Client: The target is a bacterial four helix bundle protein, with this sequence: MKDHKELDVWKNSIDLVTEIYRLSASFPREEVYGLTGQMRRAAVSIPSNIAEGAARNTSKEFVQFLFIALGSAAELETQLIIAERLGFGDNHTETAHRVLAIKQMLNGLIRHYRTKGNANV

The starting binder is: MTEEQIEEFQRLFRRLRRALRRFRRHRRRGDFSGAAEDAQELVDLEVDMKEVGGDDFPELLIILIDLFA

The two are predicted to dock like this:
């Protein structure tokens, strides 16, 4: 049973949320309920689902929420590509690397807890 | 890339778009089991698209977004 605040992936995902809010603050006003809102929602979903999964009692449930966090990271990655193509924001390469690092950490945790949950199958 | 690889990437992209729409809907509605299933599909599709596209994956994705935007 882990406190999610001790997970590097959670800490890094909080930093990513901060960067997404900074990056999207420069987006055109008409995007407030469009790309800006979508990106911010996707970014916040990552640490939220890590924390939700860590609070559950089983590896199976933890993996479920880790997949939701990973799906949110994949969504955000697509939105970053769109933002870059539209000329919105800055620092896209560094932000994309942060997303990639988080996806790698999530995959590692999923593999670990999936194997633990399926050890006797 | 070969013509067959481009066609496979396009098929995967269409599946990605559909899976993302479902994922966002399930996540928004709190259907965590459905969202987790969709997330697994998204991850698998991303892996498949990266394997087909190789180092060209980001540029291919941008091109397809333009074509279907």
């Amino acid at each position: 049973m882990k406190d999610h605040k001790e997970l590097d992936v959670w800490k890094n995902s909080i930093d990513l949320v901060t960067e997404i809010y900074r990056l999207s603050a420069s987006f055109p006003r008409e995007e407030v309920y469009g790309l800006t809102g979508q990106m911010r929602r996707a970014a916040v979903s990552i640490p939220s689902n890590i924390a939700e999964g860590a609070a559950r009692n089983t590896s199976k449930e933890f993996v479920q929420f880790l997949f939701i966090a990973l799906g949110s990271a994949a969504e955000l990655e697509t939105q970053l590509i769109i933002a870059e193509r539209l000329g919105f924001g800055d620092n896209h390469t560094e932000t994309a690397h942060r997303v990639l690092a988080i996806k790698q950490m999530l995959n590692g945790l999923i593999r670990h807890y999936r194997t633990k949950g399926n050890a006797n199958v | 890339m070969t013509e067959e690889q481009i066609e496979e990437f396009q098929r995967l992209f269409r599946r990605l778009r559909r899976a993302l729409r479902r994922f966002r809907r399930h996540r928004r509605r709190g259907d965590f089991s459905g969202a987790a299933e969709d997330a697994q599909e998204l991850v698998d599709l991303e892996v498949d698209m990266k394997e087909v596209g190789g180092d060209d994956f980001p540029e291919l994705l941008i091109i397809l977004i333009d074509l279907f935007a």

Consultant: All structures and binding effects here are computed, not measured, and may be mistaken.

Client: The first trial is F57Y, in the binder's third helix. The starting design has no reliable placement, so Phe57 has no known partner. Is predicted binding stronger or weaker?

Consultant: Stronger, and this becomes the current lead. The binder now settles onto the target, with Tyr57 grazing target Ile81. The added hydroxyl may suit a partly exposed position, though so light a contact hardly explains the gain.

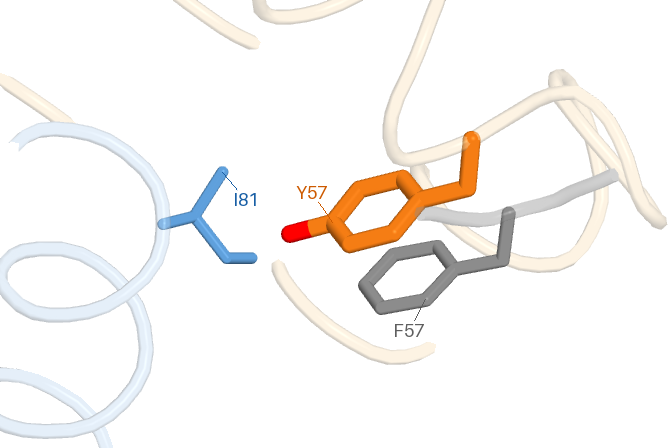
F57Y beside target Ile81, with the old side chain gray, the new one orange and target residues blue. Throughout, dashed lines are the polar contacts of just the one model drawn; the description keeps to bonds found in a majority of the models.

Client: In the binder's second helix, Ala36 rests against target Gln64. Should I expect A36V to leave binding intact, or change it?

Consultant: Expect a large change for the worse. The binder loses its defined position. Valine branches close to the backbone and may crowd a spot that fits a methyl group.

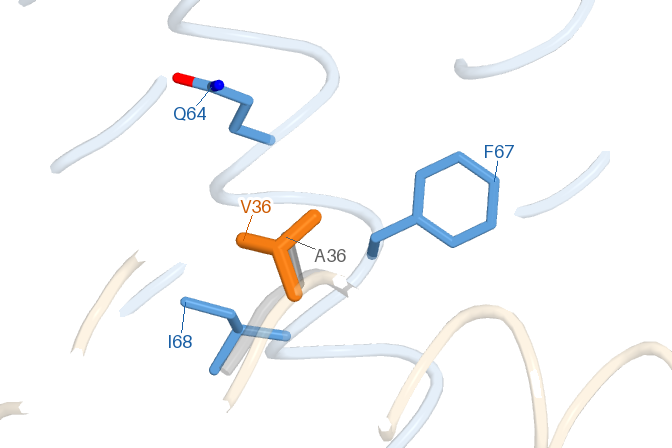
A36V with target Gln64, Phe67 and Ile68.

Client: Back at binder Tyr57, which grazes target Ile81, how does Y57I look?

Consultant: Poor; predicted binding deteriorates sharply, with no dependable placement. Neither phenylalanine nor isoleucine matches tyrosine here, so hydrophobicity alone seems insufficient.

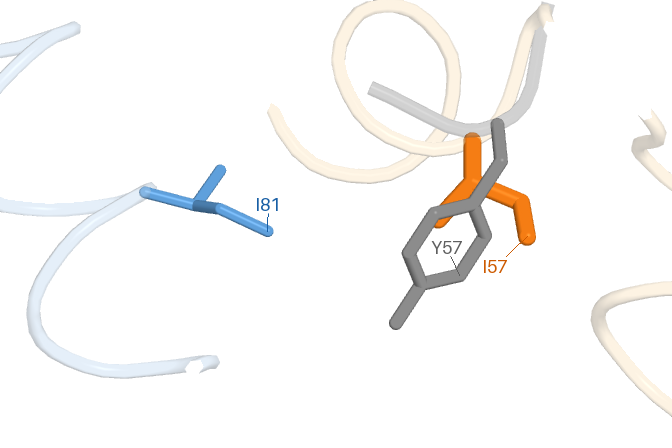
Y57I laid onto the earlier design's pose, beside target Ile81.

Client: Binder Glu46, in the second helix, forms a salt bridge with target Lys103 and lies near the like-charged Glu77. Binder Leu61, in the third, leans on target Ile81. Does E46R+L61F help, hurt or do neither?

Consultant: It hurts badly in the prediction, leaving the binding position uncertain. Arginine could repel Lys103, and phenylalanine could be too bulky, but their effects cannot be separated.

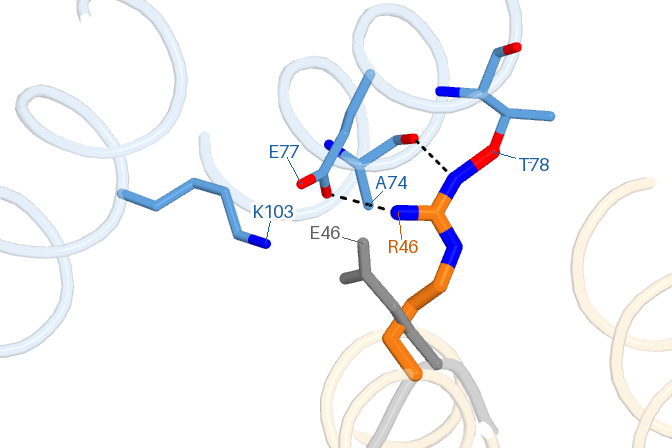
E46R with target Ala74, Glu77, Thr78 and Lys103.

Client: Phe32, at the start of the binder's second helix, contacts target Phe65 and Ile68. Is the interaction likely to be reinforced by F32I?

Consultant: Yes, likely reinforced, making this the current lead. Ile32 keeps those partners and adds target Gln64, which also gains a hydrogen bond from binder Ser33. Binder Arg27 loses its contact with target Ser45. A smaller hydrophobic side chain may let this end seat more closely.

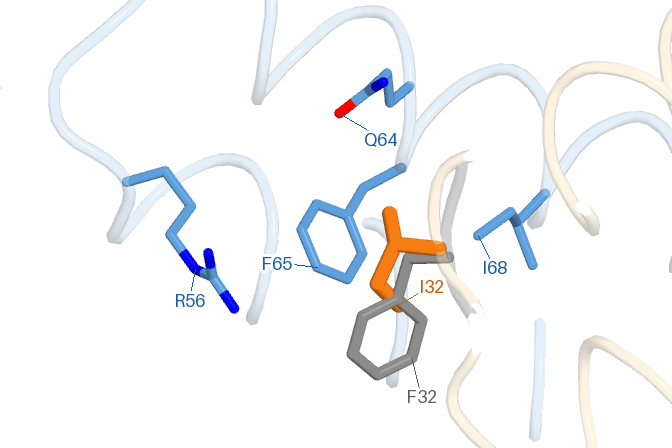
F32I with target Arg56, Gln64, Phe65 and Ile68.

Client: Binder Ala36 still rests against target Gln64. Would A36M outcompete the current lead?

Consultant: No, it is predicted to lose. Met36 reaches target Phe67 as well as Gln64, but the Ser33 hydrogen bond disappears, as does binder Ala39's contact with Phe67. Extra bulk probably props the helices apart, with flexible methionine easier to accommodate than valine.

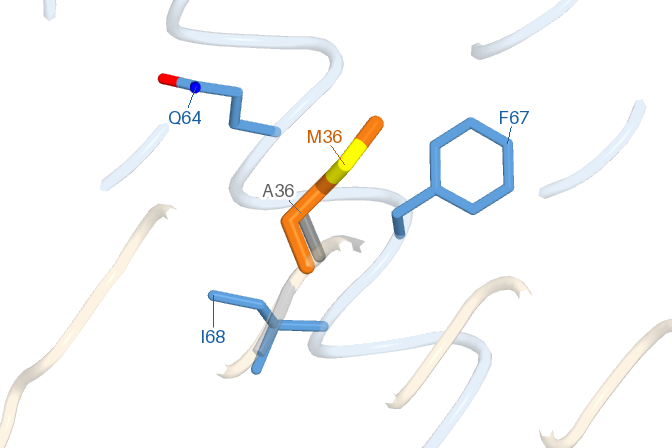
A36M with target Gln64, Phe67 and Ile68.

Client: Binder Leu42, in the second helix, brushes target Gly71, and binder Ile65, in the third, sits against target Ile82. Does L42A+I65M make binding stronger or weaker?

Consultant: Much weaker by prediction, with no trustworthy arrangement of the chains. Trimming Leu42 might hollow out the binder's core, or methionine might fit Ile82 poorly. Either or both could be responsible.

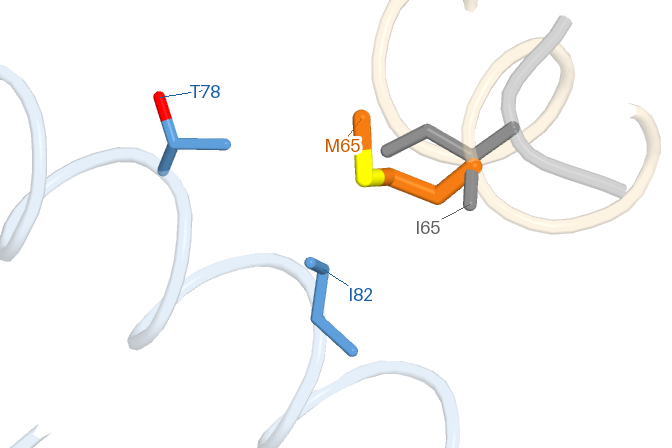
I65M with target Thr78 and Ile82.

Client: Along the binder's second helix, Ala36 meets target Gln64 and Val43 meets target Leu70. Should A36L+V43R leave binding intact?

Consultant: No, expect it to get far worse, with the docking unresolved. Leucine adds bulk where other enlargements fare poorly, while arginine brings charge to a hydrophobic contact. This trial cannot divide the blame.

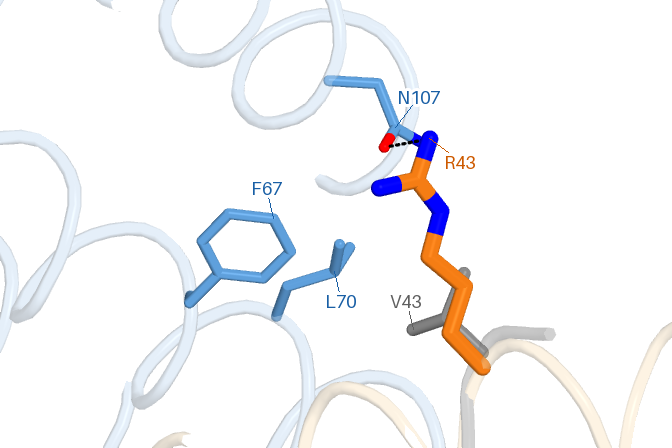
V43R with target Phe67, Leu70 and Asn107.

Client: How does I65L look, given binder Ile65's contact with target Ile82?

Consultant: Unremarkable, with predicted binding about unchanged, so the current lead keeps isoleucine. Leu65 also lies against Ile82, suggesting that either branching pattern supplies the needed hydrophobic surface.

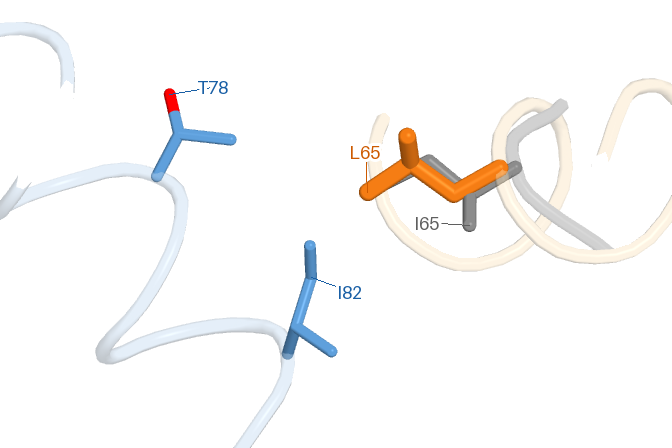
I65L with target Thr78 and Ile82.

Client: Arg27, in the binder's first helix, touches target Ile68, hydrogen bonds to Ser72 and forms a salt bridge with Glu75. How do you rate R27W?

Consultant: It is predicted to hurt severely, and no clear binding mode remains. Arginine offers both a greasy stem and a charged tip. Tryptophan's rigid, neutral rings cannot pair with Glu75 in that way and may fit badly.

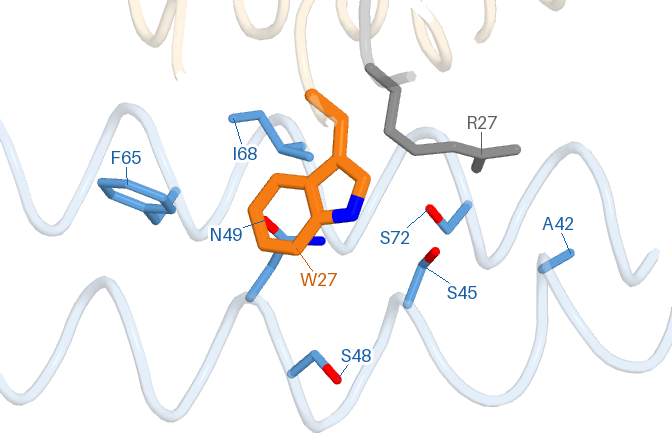
R27W with nearby target residues, including Ser45, Phe65, Ile68 and Ser72.

Client: Ala39, midway along the binder's second helix, presses on target Phe67. Is A39G likely to reinforce the interaction?

Consultant: Yes, likely so, and it becomes the current lead. Gly39 only skims target Phe67 and Gly71, while binder Arg24 trades close packing with target Glu75 for packing with Gln38. Glycine usually destabilizes helices, but here losing the methyl group may permit a closer approach.

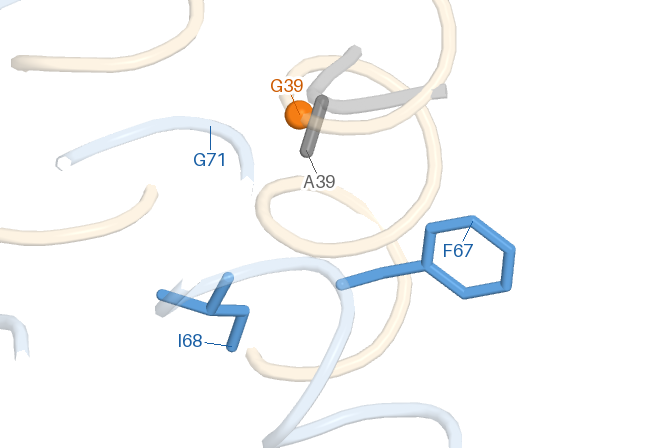
A39G with target Phe67, Ile68 and Gly71.

Client: Binder Gln40, in the second helix, lies against target Phe67, and binder Leu61 against target Thr78 and Ile81. Would Q40E+L61V outcompete the current lead?

Consultant: Yes, plausibly it would, so both replacements carry forward. Glu40 retains Phe67, Val61 keeps only Ile81, and binder Arg24 leaves target Gln38. The contacts do not explain the gain, and neither replacement can be credited alone.

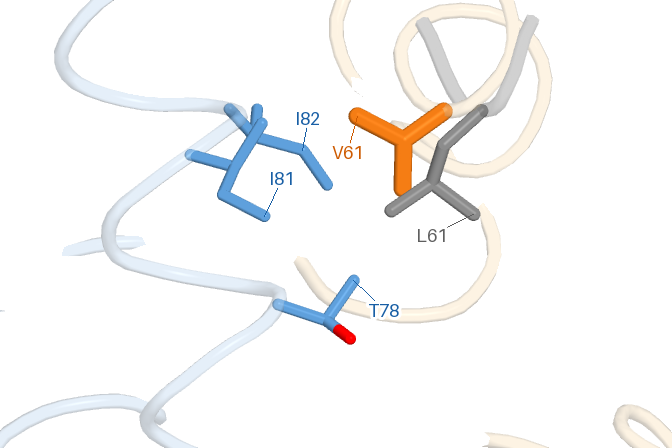
L61V with target Thr78, Ile81 and Ile82.

Client: Leu60, in the binder's third helix, has no consistent contact with the target. Is L60A stronger or weaker?

Consultant: Far weaker, as modelled. Ala60 makes no lasting contact either, yet its helix's contacts shift. Binder Ile62 gains target Ile81, but binder Ile65 loses target Leu86, and binder Phe68 loses target Glu75 and Thr78. Leu60 probably braces the binder's own fold.

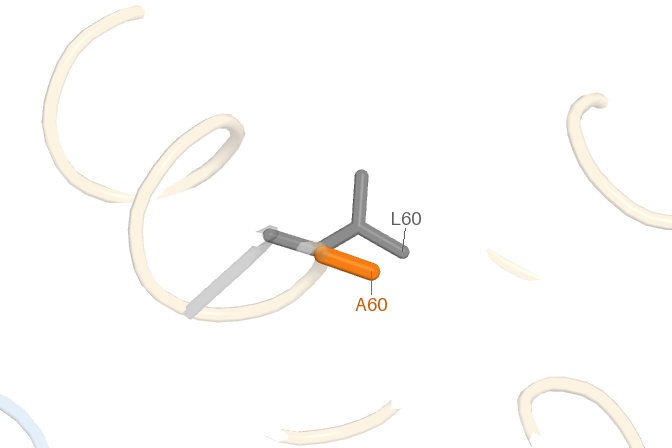
L60A, with no target residue close enough to be drawn.

Client: Arg24, in the binder's first helix, forms a salt bridge with target Glu75. Should I expect R24H to leave binding intact?

Consultant: No, expect it to worsen greatly. His24 hydrogen bonds to Glu75, but binder Arg27 loses its salt bridge there, and binder Phe68 loses both Glu75 and a backbone hydrogen bond to target Gln79. New contacts with target Ser45, Gly71 and Ile81 evidently don't compensate. Histidine, shorter and mostly neutral, seems a poor partner for this acid.

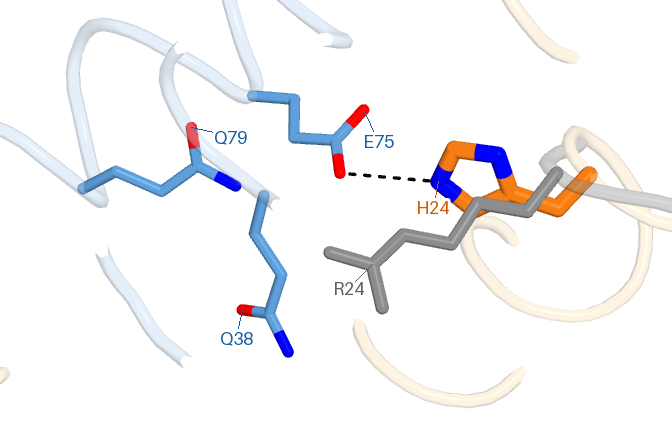
R24H with target Gln38, Glu75 and Gln79.

Client: Binder Arg27 engages target Ile68, Ser72 and Glu75, while binder Ser33, in the second helix, now just brushes target Gln64. How does R27Q+S33E look?

Consultant: Poor; predicted binding declines. Gln27 keeps Ile68 and hydrogen bonds to target Ser45, but gives up Ser72 and Glu75. Glu33 still only brushes Gln64. The lost salt bridge is a plausible cause, though neither replacement is tested alone.

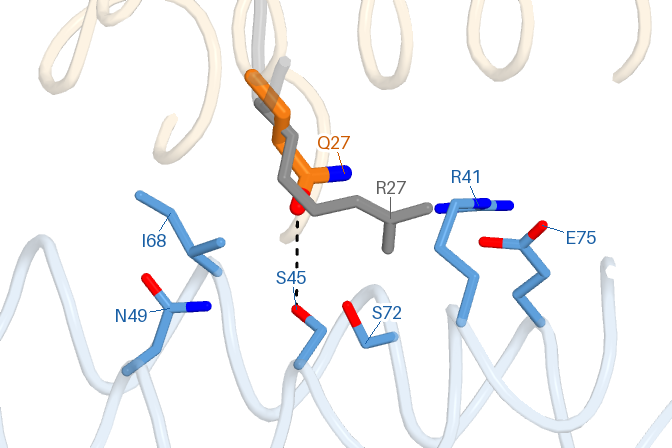
R27Q with target Arg41, Ser45, Asn49, Ile68, Ser72 and Glu75.

Client: Binder Gly39 skims target Phe67 and Gly71. Does G39L help, hurt or do neither?

Consultant: It hurts heavily in the prediction, and the binder no longer finds a definite seat. With glycine ahead of alanine and leucine far behind, there appears to be almost no room between the helices here.

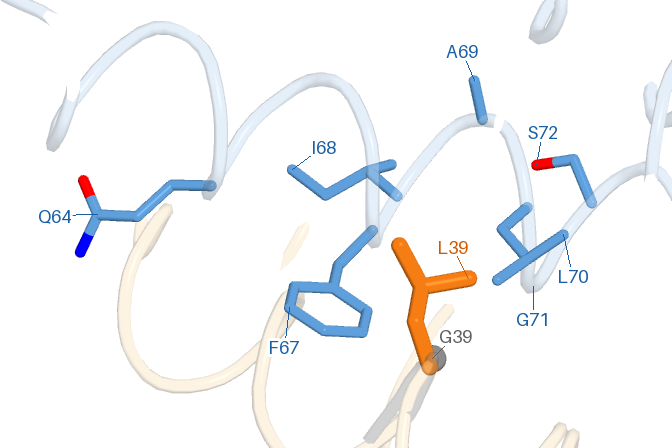
G39L laid onto the earlier design's pose, among target residues including Phe67, Ile68, Leu70 and Gly71.

Client: Returning to binder Arg24 and its salt bridge with target Glu75, is R24A likely to reinforce the interaction?

Consultant: No, likely to undermine it severely. Ala24 holds nothing on the target. Binder Leu42 gains target Gly71, but binder Arg27, Ile65 and Phe68 lose their packing with target Ile68, Leu86 and Glu75, respectively. Together with histidine, this suggests that a long, positive side chain here steadies the wider interface.

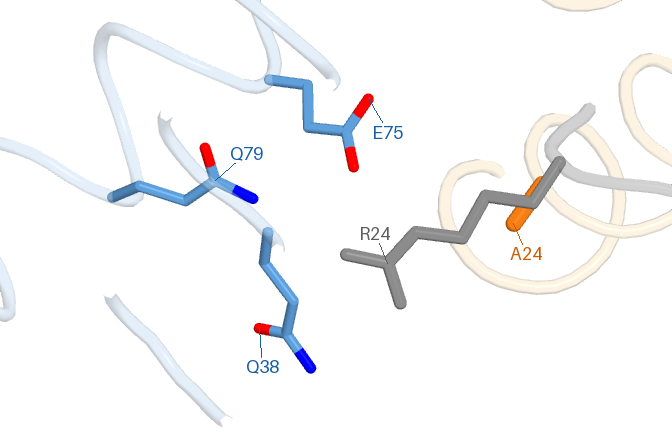
R24A with target Gln38, Glu75 and Gln79.

Client: Binder Val43 rests on target Leu70. Would V43I outcompete the current lead?

Consultant: No, it is predicted to lose by a wide margin. Ile43 still meets Leu70, but binder Tyr57 comes away from target Ile81. One extra carbon may be enough to shift a tightly fitted helix.

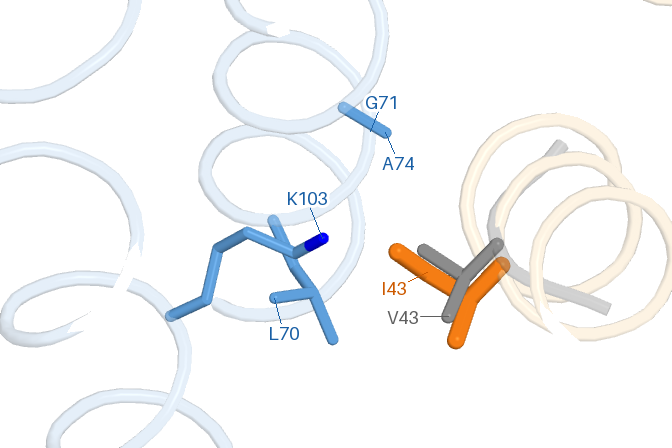
V43I with target Leu70, Gly71, Ala74 and Lys103.

Client: Which design is best overall?

Consultant: The one carrying F32I+A39G+Q40E+F57Y+L61V. It has a confidently modelled interface and is predicted to bind far better than the start. Its sequence is: MTEEQIEEFQRLFRRLRRALRRFRRHRRRGDISGAAEDGEELVDLEVDMKEVGGDDYPELVIILIDLFA

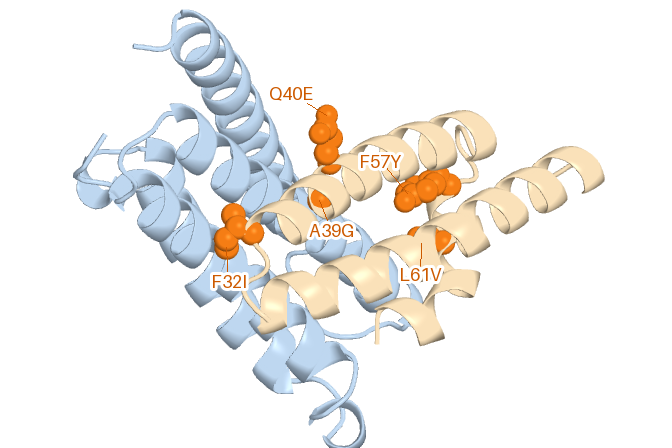
The whole final complex, with the target pale blue, the binder pale orange and side chains that differ from the start as orange spheres.

Client: What does this target want from a binder?

Consultant: The predictions favor long, positive side chains around target Glu75, supplied by binder Arg24 and Arg27, with Leu20 and Phe23 adding hydrophobic contact nearby. Binder Glu46 and Lys50 pair with target Lys103 and Glu77, though neither is tested alone.

Against the target stretch from Gln64 to Gly71, they favor compact binder residues: isoleucine at 32, alanine at 36, glycine at 39 and valine at 43. Around target Ile81, Ile82 and Leu86, they favor a largely hydrophobic third helix, with Tyr57, Val61, isoleucine or leucine at 65, and Phe68, which also reaches target Glu75, Thr78 and Gln79.

They disfavor extra bulk at binder positions 36, 39 and 43, loss of either arginine facing Glu75, swapping Tyr57 for a purely hydrophobic residue, and trimming Leu60, which seems to support the interface without being part of it.